Editing an antibody Fv against a Parcubacteria putative transcriptional regulator

Target sequence: MSQVISKKTDKKIKNEPVCGKALARGLKIFGDTWTLFIINSLSSGEKRFCELQREVGDLNPVTLTNRLKTLEGEGFIDRKKEAIDKLSVSYLLTKKGRGMLPVLKKIESFAKQYV

Starting antibody: VH: EVQLVESGGDLVKPGGSLKLSCAASGFTFSYYEMSWVRQTPDKRLEWVATIASRSEETYYPDSVKGRFTISRDNAKNTLYLQMSSLKSEDSAMYYCARSKYYEAYFFDYWGQGTLVTVSA VL: DIVMTQSPSSLTVTAGEKVTMSCTSSQSLYDSDIGMNELTWYQQKPGQPPKVLIYWASFRESGVPDRFTGSGSGTDFTLTISSVQAEDLAVYYCQNGLSKPPTFGGGTKLELK

Predicted structure:
Amino acid sequence: MSQVISKKTDKKIKNEPVCGKALARGLKIFGDTWTLFIINSLSSGEKRFCELQREVGDLNPVTLTNRLKTLEGEGFIDRKKEAIDKLSVSYLLTKKGRGMLPVLKKIESFAKQYV
Amino acid sequence: EVQLVESGGDLVKPGGSLKLSCAASGFTFSYYEMSWVRQTPDKRLEWVATIASRSEETYYPDSVKGRFTISRDNAKNTLYLQMSSLKSEDSAMYYCARSKYYEAYFFDYWGQGTLVTVSA
Amino acid sequence: DIVMTQSPSSLTVTAGEKVTMSCTSSQSLYDSDIGMNELTWYQQKPGQPPKVLIYWASFRESGVPDRFTGSGSGTDFTLTISSVQAEDLAVYYCQNGLSKPPTFGGGTKLELK
Repeated sequence: MSQVISKKTDKKIKNEPVCGKALARGLKIFGDTWTLFIINSLSSGEKRFCELQREVGDLNPVTLTNRLKTLEGEGFIDRKKEAIDKLSVSYLLTKKGRGMLPVLKKIESFAKQYV
Repeated sequence: EVQLVESGGDLVKPGGSLKLSCAASGFTFSYYEMSWVRQTPDKRLEWVATIASRSEETYYPDSVKGRFTISRDNAKNTLYLQMSSLKSEDSAMYYCARSKYYEAYFFDYWGQGTLVTVSA
Repeated sequence: DIVMTQSPSSLTVTAGEKVTMSCTSSQSLYDSDIGMNELTWYQQKPGQPPKVLIYWASFRESGVPDRFTGSGSGTDFTLTISSVQAEDLAVYYCQNGLSKPPTFGGGTKLELK
């Protein structure tokens, strides 16, 4: 709809789930398996697009690009590394992005016990 | 299986030089920050050097800065430590170590070590 | 540099006993960016390299038996072995992972009677 959501009276996707605002914001970013795989892959250090793609299970390039743009826009990854080759782009976790690593470890611990 | 195998330890005289190597296998070497950590005869552990996974960024404590150079060859899956101006206090078992997380200084895999003895 | 102090320097115990050892740091190891204490425990058995047991003060590395427990925060940390086994004969080291240089404690040697 060209109508901005301030007029966004369309009921389709604008209903918020019944949960706290912080949890809802977090789930919008991190409620996606591929996003968590990307963070896990970058936990060891910087990776180029194709290296990251392989490590997350050969994810569709468009999907990977969109997840990376979201993570970068939210400040969890950076893309400007010293890949001096003008054709190379590398990604790494920011300090803020590294804050997700304990969360991933808790998911893993829970899965080992109950899944 | 992650394996790190050090070599090049020897008996050398004070002022001498030595180059250590560490062969890595069982993981994608170029993805990981790598370090050297030494254990002196009194069993104390001391960090010696770190090199970033893809950059030439290197870090050293003051005790070895200017005398030791860490390097890597990602095509050969090999980490190196060039040591010069060796002193008796450099005598130790030298371990190659992998960092689990970027910039976290958490060494999740260690090699068997290679012994360096500096003696007149 | 952050100074890491371990005590006692050695312990002699009987198999099956509970063991507690201490590690203190000269500065807080709390990392506000990740919400964790950057404290690692290593086990070094005779003739072997160090092996990680516990990271972020209380997270057990994969394959480490449940009898190993890390606790504490800030500057004071504890490693506990709830029921010592023969294979736990080792030197235990704590390590600052918060800042360069990463520094190690002097170790606690565990021996069986």

The target was a putative transcriptional regulator from the Parcubacteria group, possibly just one domain of it. The site comprised a loop from S44 to R48, flanked by the helical residues S43, E51 and E55, and a lysine-rich helical stretch that included K95, R98, L101, P102 and K105. The heavy chain (HC) mostly faced the loop, and the light chain (LC) the helix.

Antibody residues are marked HC or LC and numbered sequentially along each chain; unmarked residues belong to the target. All structures and binding labels here rest on computed interfaces, with nothing measured. Each mutant was built on the best design so far, called the reference, and compared with it.

The first mutant, HC K100L + HC Y101W + LC D33K + LC Y55S, was predicted to diminish binding sharply. In the reference, HC Y101 of CDR-H3 rested against S43 and L101, LC D33 formed a salt bridge with K95, and LC Y55 lay against K105. Reversing a charge beside K95 could have been costly, but with no reliable pose, the cause stayed open.

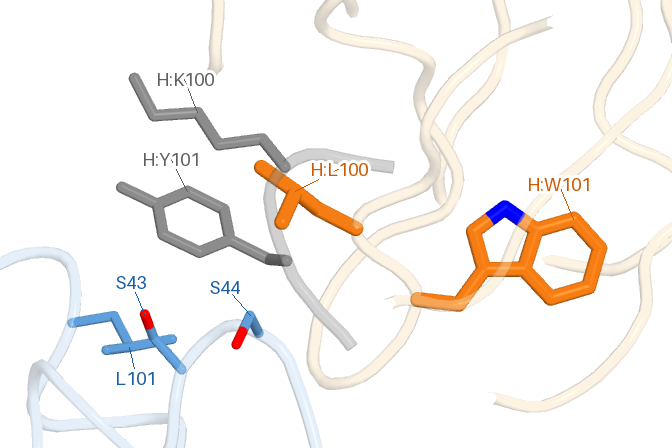
HC K100L + HC Y101W overlaid on the earlier pose near S43, S44 and L101, with old side chains gray, new ones orange and target residues blue. The close-ups each come from a single predicted structure, whose polar contacts are dashed; only those that persist from model to model count as bonds in the text.

HC S55G + HC Y102R + LC I34L + LC M36Q left predicted binding about the same, and the reference stood. HC R102 kept the tyrosine's backbone-to-backbone hydrogen bond with S43, a bond that needs no particular side chain. LC L34 touched P102 instead of R98 and G99, while LC Q36 stayed on P102.

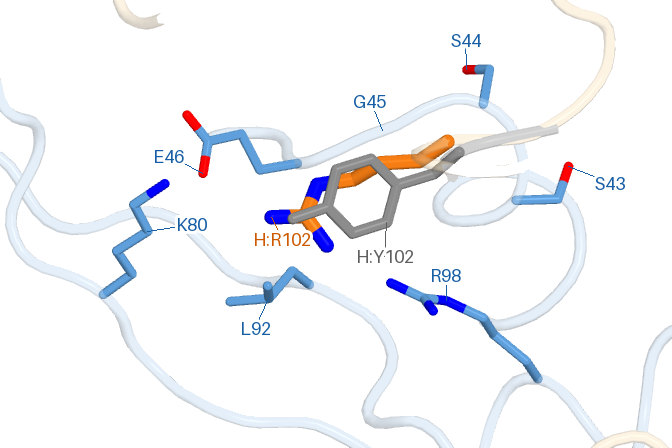
HC Y102R with S43, S44, G45 and L92.

A large predicted loss of binding followed HC K100L + HC Y101S, which could not be placed with confidence. HC K100 had only grazed S43 and S44, so losing the tyrosine ring against L101 seemed the likelier cause.

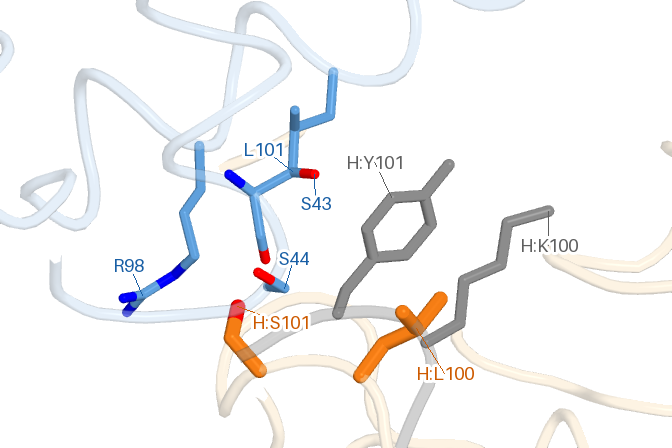
HC K100L + HC Y101S overlaid on the earlier pose near S43, S44 and L101.

HC Y101S + LC W56Y was also predicted to diminish binding greatly, leaving no dependable pose. LC W56 of CDR-L2 had covered L101, P102 and K105. Both edits shrank side chains that met L101, plausibly exposing that hydrophobic patch.

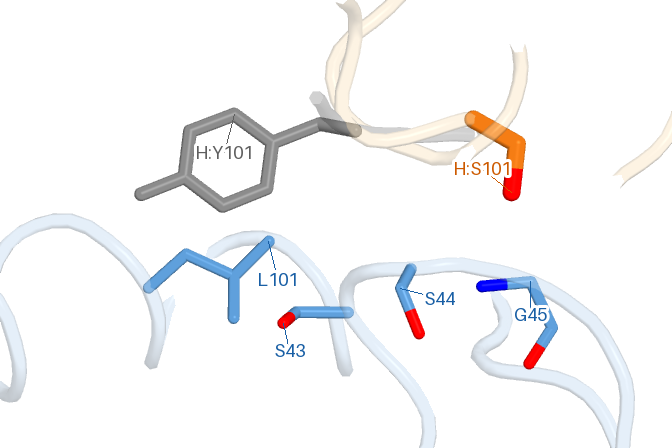
HC Y101S with S43, S44, G45 and L101.

With HC Y102W + LC I34Q, predicted binding fell steeply and the pose became uncertain. Tryptophan may have fitted poorly beside S44 and G45, or polar glutamine may have been a poor substitute for isoleucine against R98 and G99.

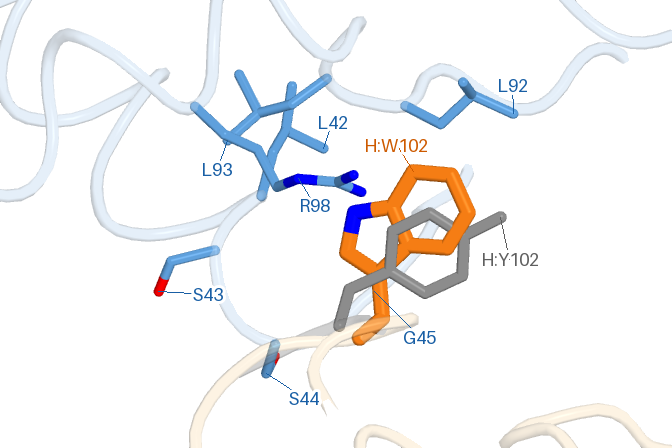
HC Y102W with S43, S44, G45 and L92.

HC R54K + LC F59W made little difference to predicted binding. Lysine preserved the CDR-H2 salt bridge with E51, and tryptophan added P102 to the existing contacts with K105 and K106. New salt bridges appeared elsewhere, including from LC D31 and LC E38 to R98, yet brought no advantage, and the edits were dropped.

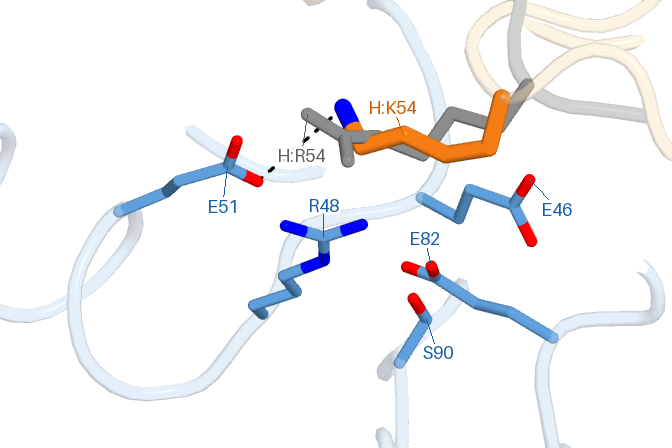
HC R54K with E46, R48, E51 and E82.

The pair HC S53W + LC D33G was predicted to diminish binding severely. A serine that had just brushed E46 became bulky, and the acid paired with K95 disappeared. Without a trustworthy pose, crowding and lost charge pairing could not be told apart.

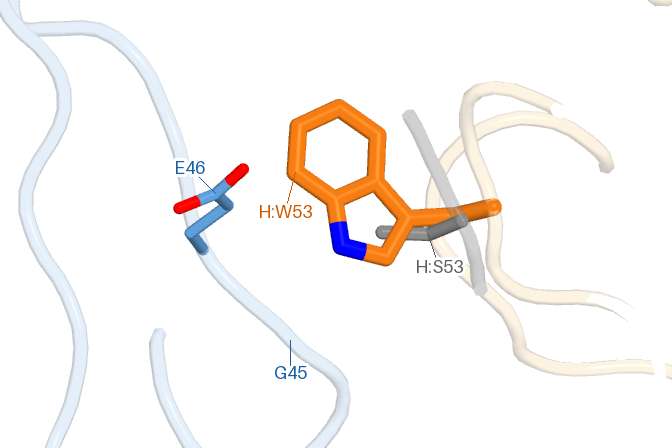
HC S53W with G45 and E46.

HC Y102H + HC A104S + LC S32K + LC Y55F was predicted to boost binding and became the reference. HC H102 retained the backbone bond to S43 and the contacts with S44 and G45, and LC F55, a framework residue, still met K105. The other edited residues made no lasting contact, though HC E56 newly reached I84. So similar an interface did not readily explain the gain.

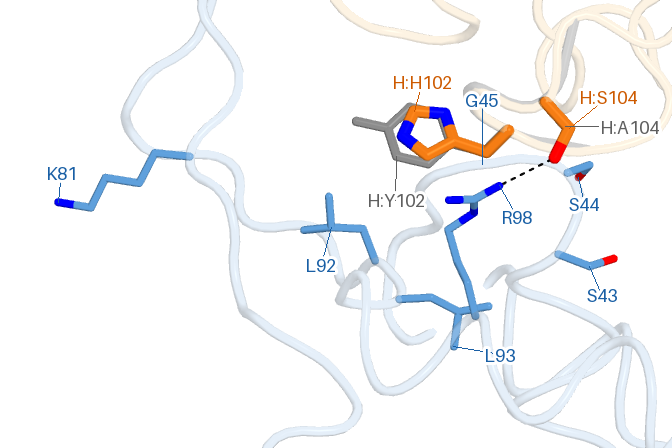
HC Y102H + HC A104S with S43, S44, G45 and R98.

For HC Y32F + HC H102E + LC I34L + LC F55Y, the prediction was much weaker binding, with no settled pose. LC L34 and LC Y55 had been tolerated before, which pointed toward the HC edits. Glutamate may have been ill suited to lying against the backbone of S43 to G45.

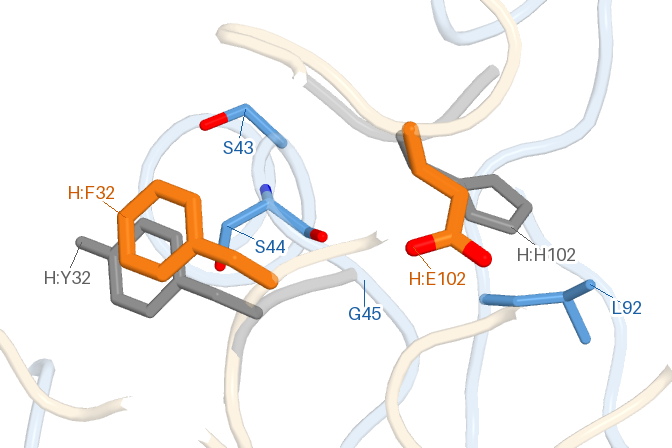
HC H102E + HC Y32F with S43, S44, G45 and L92.

LC D33W + LC I34L, both in CDR-L1, gave a predicted boost in binding and was carried forward. The aspartate had by then been touching K95 without a salt bridge; tryptophan spread across K95 and K96, as a flat ring can along lysine's hydrocarbon chain. Leucine traded R98 and G99 for the nonpolar ring of P102. Either change could have helped, and the HC E56 contact with I84 was lost.

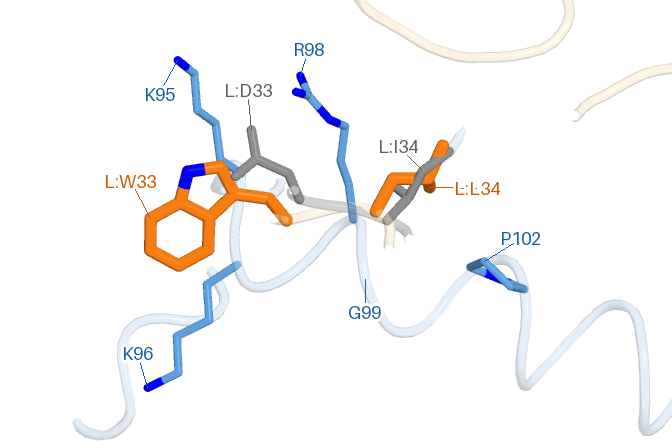
LC I34L + LC D33W with K95, K96, R98, G99 and P102.

HC R54K + HC S55E + HC Y101L + LC M36W was predicted to diminish binding markedly and yielded no credible pose. HC K54 had been tolerated earlier. Leucine may have failed to replace the ring against S43 and L101, although the new acid near E46 and the extra bulk at P102 were also suspects.

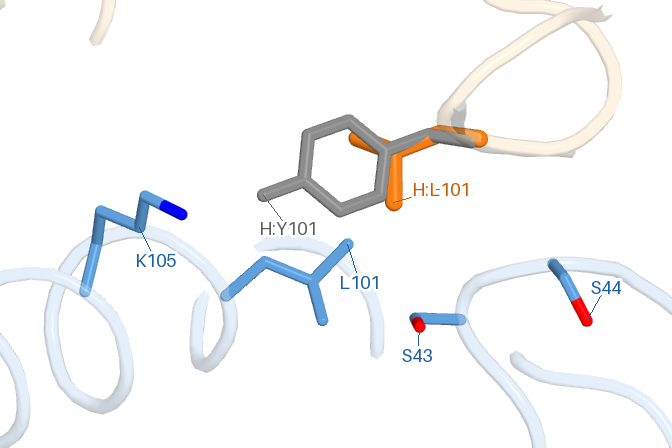
HC Y101L overlaid on the earlier pose near S43, S44 and L101.

Predicted binding likewise dropped far with HC E33L + HC K100L + HC Y101N + LC W33Y, and the pose was unresolved. Removing the positive charge of HC K100 near K105 might have been favorable, but the mutant also gave up the tyrosine at L101 and put a smaller ring at K95 and K96.

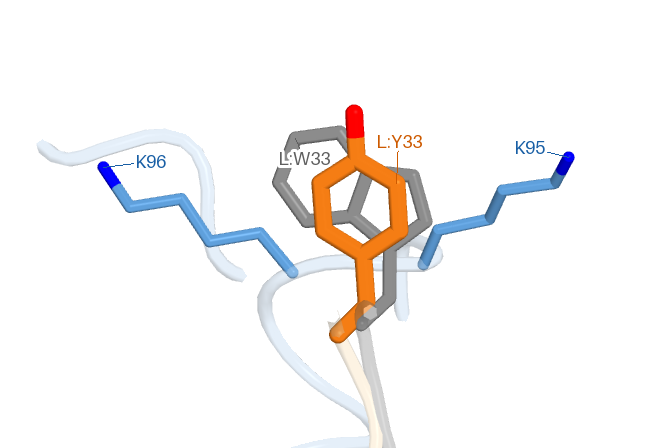
LC W33Y with K95 and K96.

LC W33D + LC L98Y was predicted to leave binding essentially unchanged and was not kept. Aspartate held K95 but lost K96, while LC position 98 had no stable contact either way. This suggested that leucine had mattered more than tryptophan in the earlier CDR-L1 gain.

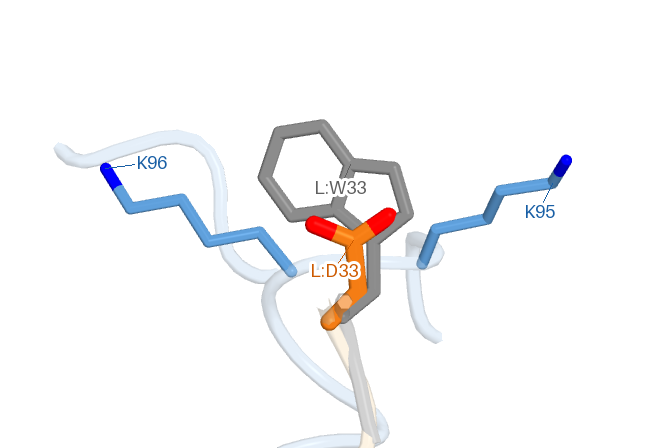
LC W33D with K95 and K96.

The mutant HC Y32F + HC E103G + LC W33D + LC M36E was predicted to boost binding and replaced the reference. HC E103, salt-bridged to R98 at the start, had come to barely reach it. Now the backbones of HC G103 and HC H102 both hydrogen-bonded to R98, perhaps because glycine let the loop approach more closely. HC F32 stayed on S44, LC D33 on K95 and LC E36 on P102, which LC F59 now also touched. Added acids may have suited this basic helix, but no edit could be credited alone.

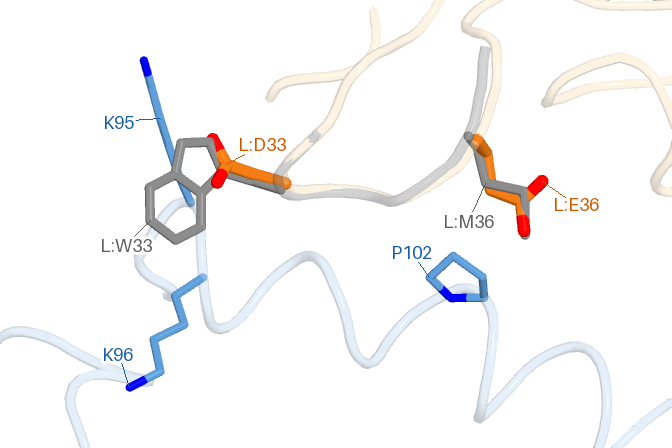
LC W33D + LC M36E with K95, K96 and P102.

HC F32P + HC R54Y + HC Y101V + HC G103R brought a steep predicted decline in binding and no convincing pose. It removed the rings at S44 and L101, took away the charge that paired with E51, and put arginine beside R98. Any of these could have been responsible.

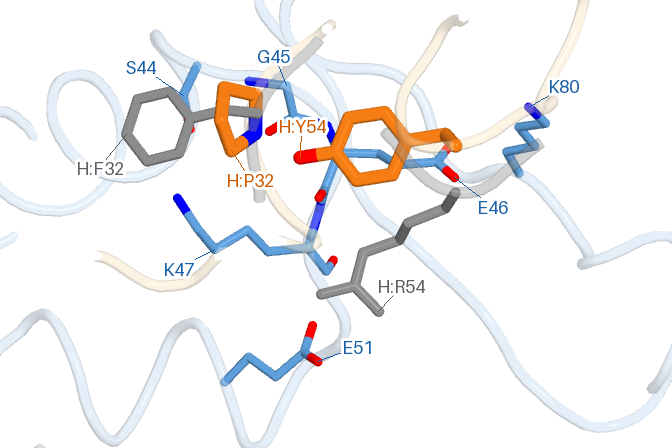
HC R54Y + HC F32P overlaid on the earlier pose near S44, E46 and E51.

LC N37S + LC F55Y had no appreciable effect on predicted binding, so the reference remained. LC position 37 made no persistent contact, and tyrosine only skimmed K105, where phenylalanine had packed.

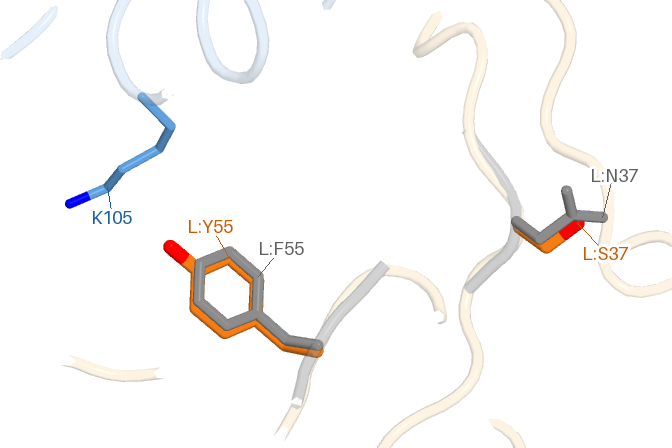
LC F55Y + LC N37S with K105.

HC E33D + HC A52S also left predicted binding roughly level and was set aside. The aspartate just reached S44, and HC position 52 stayed clear of the target, so both conservative edits appeared peripheral.

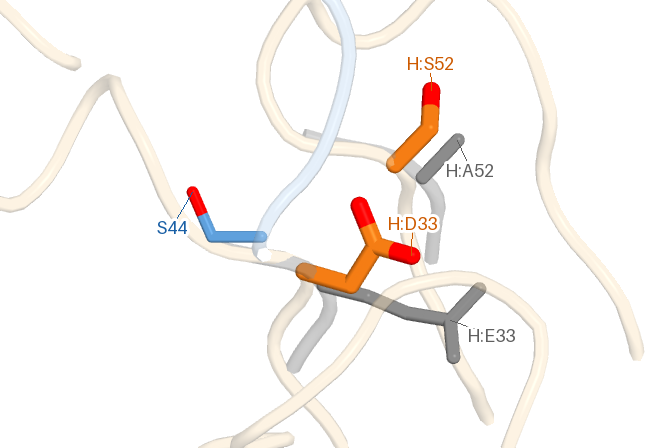
HC E33D + HC A52S with S44.

The best design overall was therefore the reference established by HC Y32F + HC E103G + LC W33D + LC M36E. Relative to the start, it carried HC Y32F + HC Y102H + HC E103G + HC A104S + LC S32K + LC I34L + LC M36E + LC Y55F. It was predicted to bind far better, with moderate confidence in its interface.

Final antibody: VH: EVQLVESGGDLVKPGGSLKLSCAASGFTFSYFEMSWVRQTPDKRLEWVATIASRSEETYYPDSVKGRFTISRDNAKNTLYLQMSSLKSEDSAMYYCARSKYHGSYFFDYWGQGTLVTVSA VL: DIVMTQSPSSLTVTAGEKVTMSCTSSQSLYDKDLGENELTWYQQKPGQPPKVLIFWASFRESGVPDRFTGSGSGTDFTLTISSVQAEDLAVYYCQNGLSKPPTFGGGTKLELK

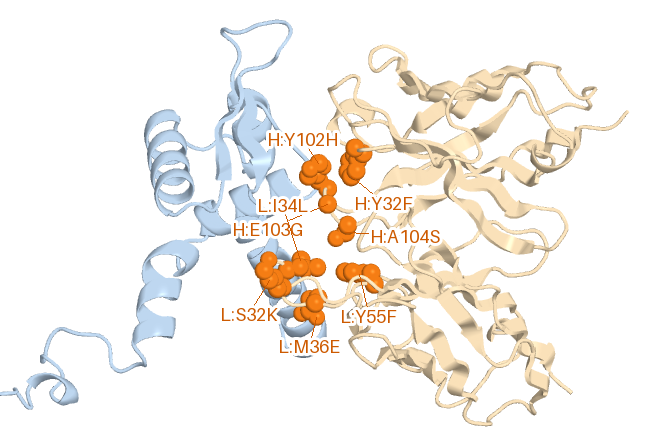
The final complex, with the target pale blue, the antibody pale orange and side chains that differ from the start as orange spheres.

At this target, the predictions favored aromatic and nonpolar cover for L101, P102 and the nearby lysines, supplied by HC Y101, LC L34, LC F55, LC W56 and LC F59. Every mutant that replaced HC Y101 fared far worse, although none changed it alone. At the loop, the favored arrangement had HC Y31 hydrogen-bonding to S44, a ring at HC position 32, and arginine or lysine at HC position 54 for E51. HC position 102 bonded to S43 through its backbone and accepted histidine, tyrosine or arginine.

Around R98, the predictions favored small residues and acids: it ended up hydrogen-bonded to HC H102, HC G103 and HC S104, and salt-bridged to LC D31 and LC E38. Aspartate or tryptophan served at LC position 33, facing K95. Besides replacing HC Y101, the changes to avoid, all inferred from combined edits, were tryptophan or glutamate at HC position 102, bulk at HC position 53, and new positive charge directly facing K95 or R98.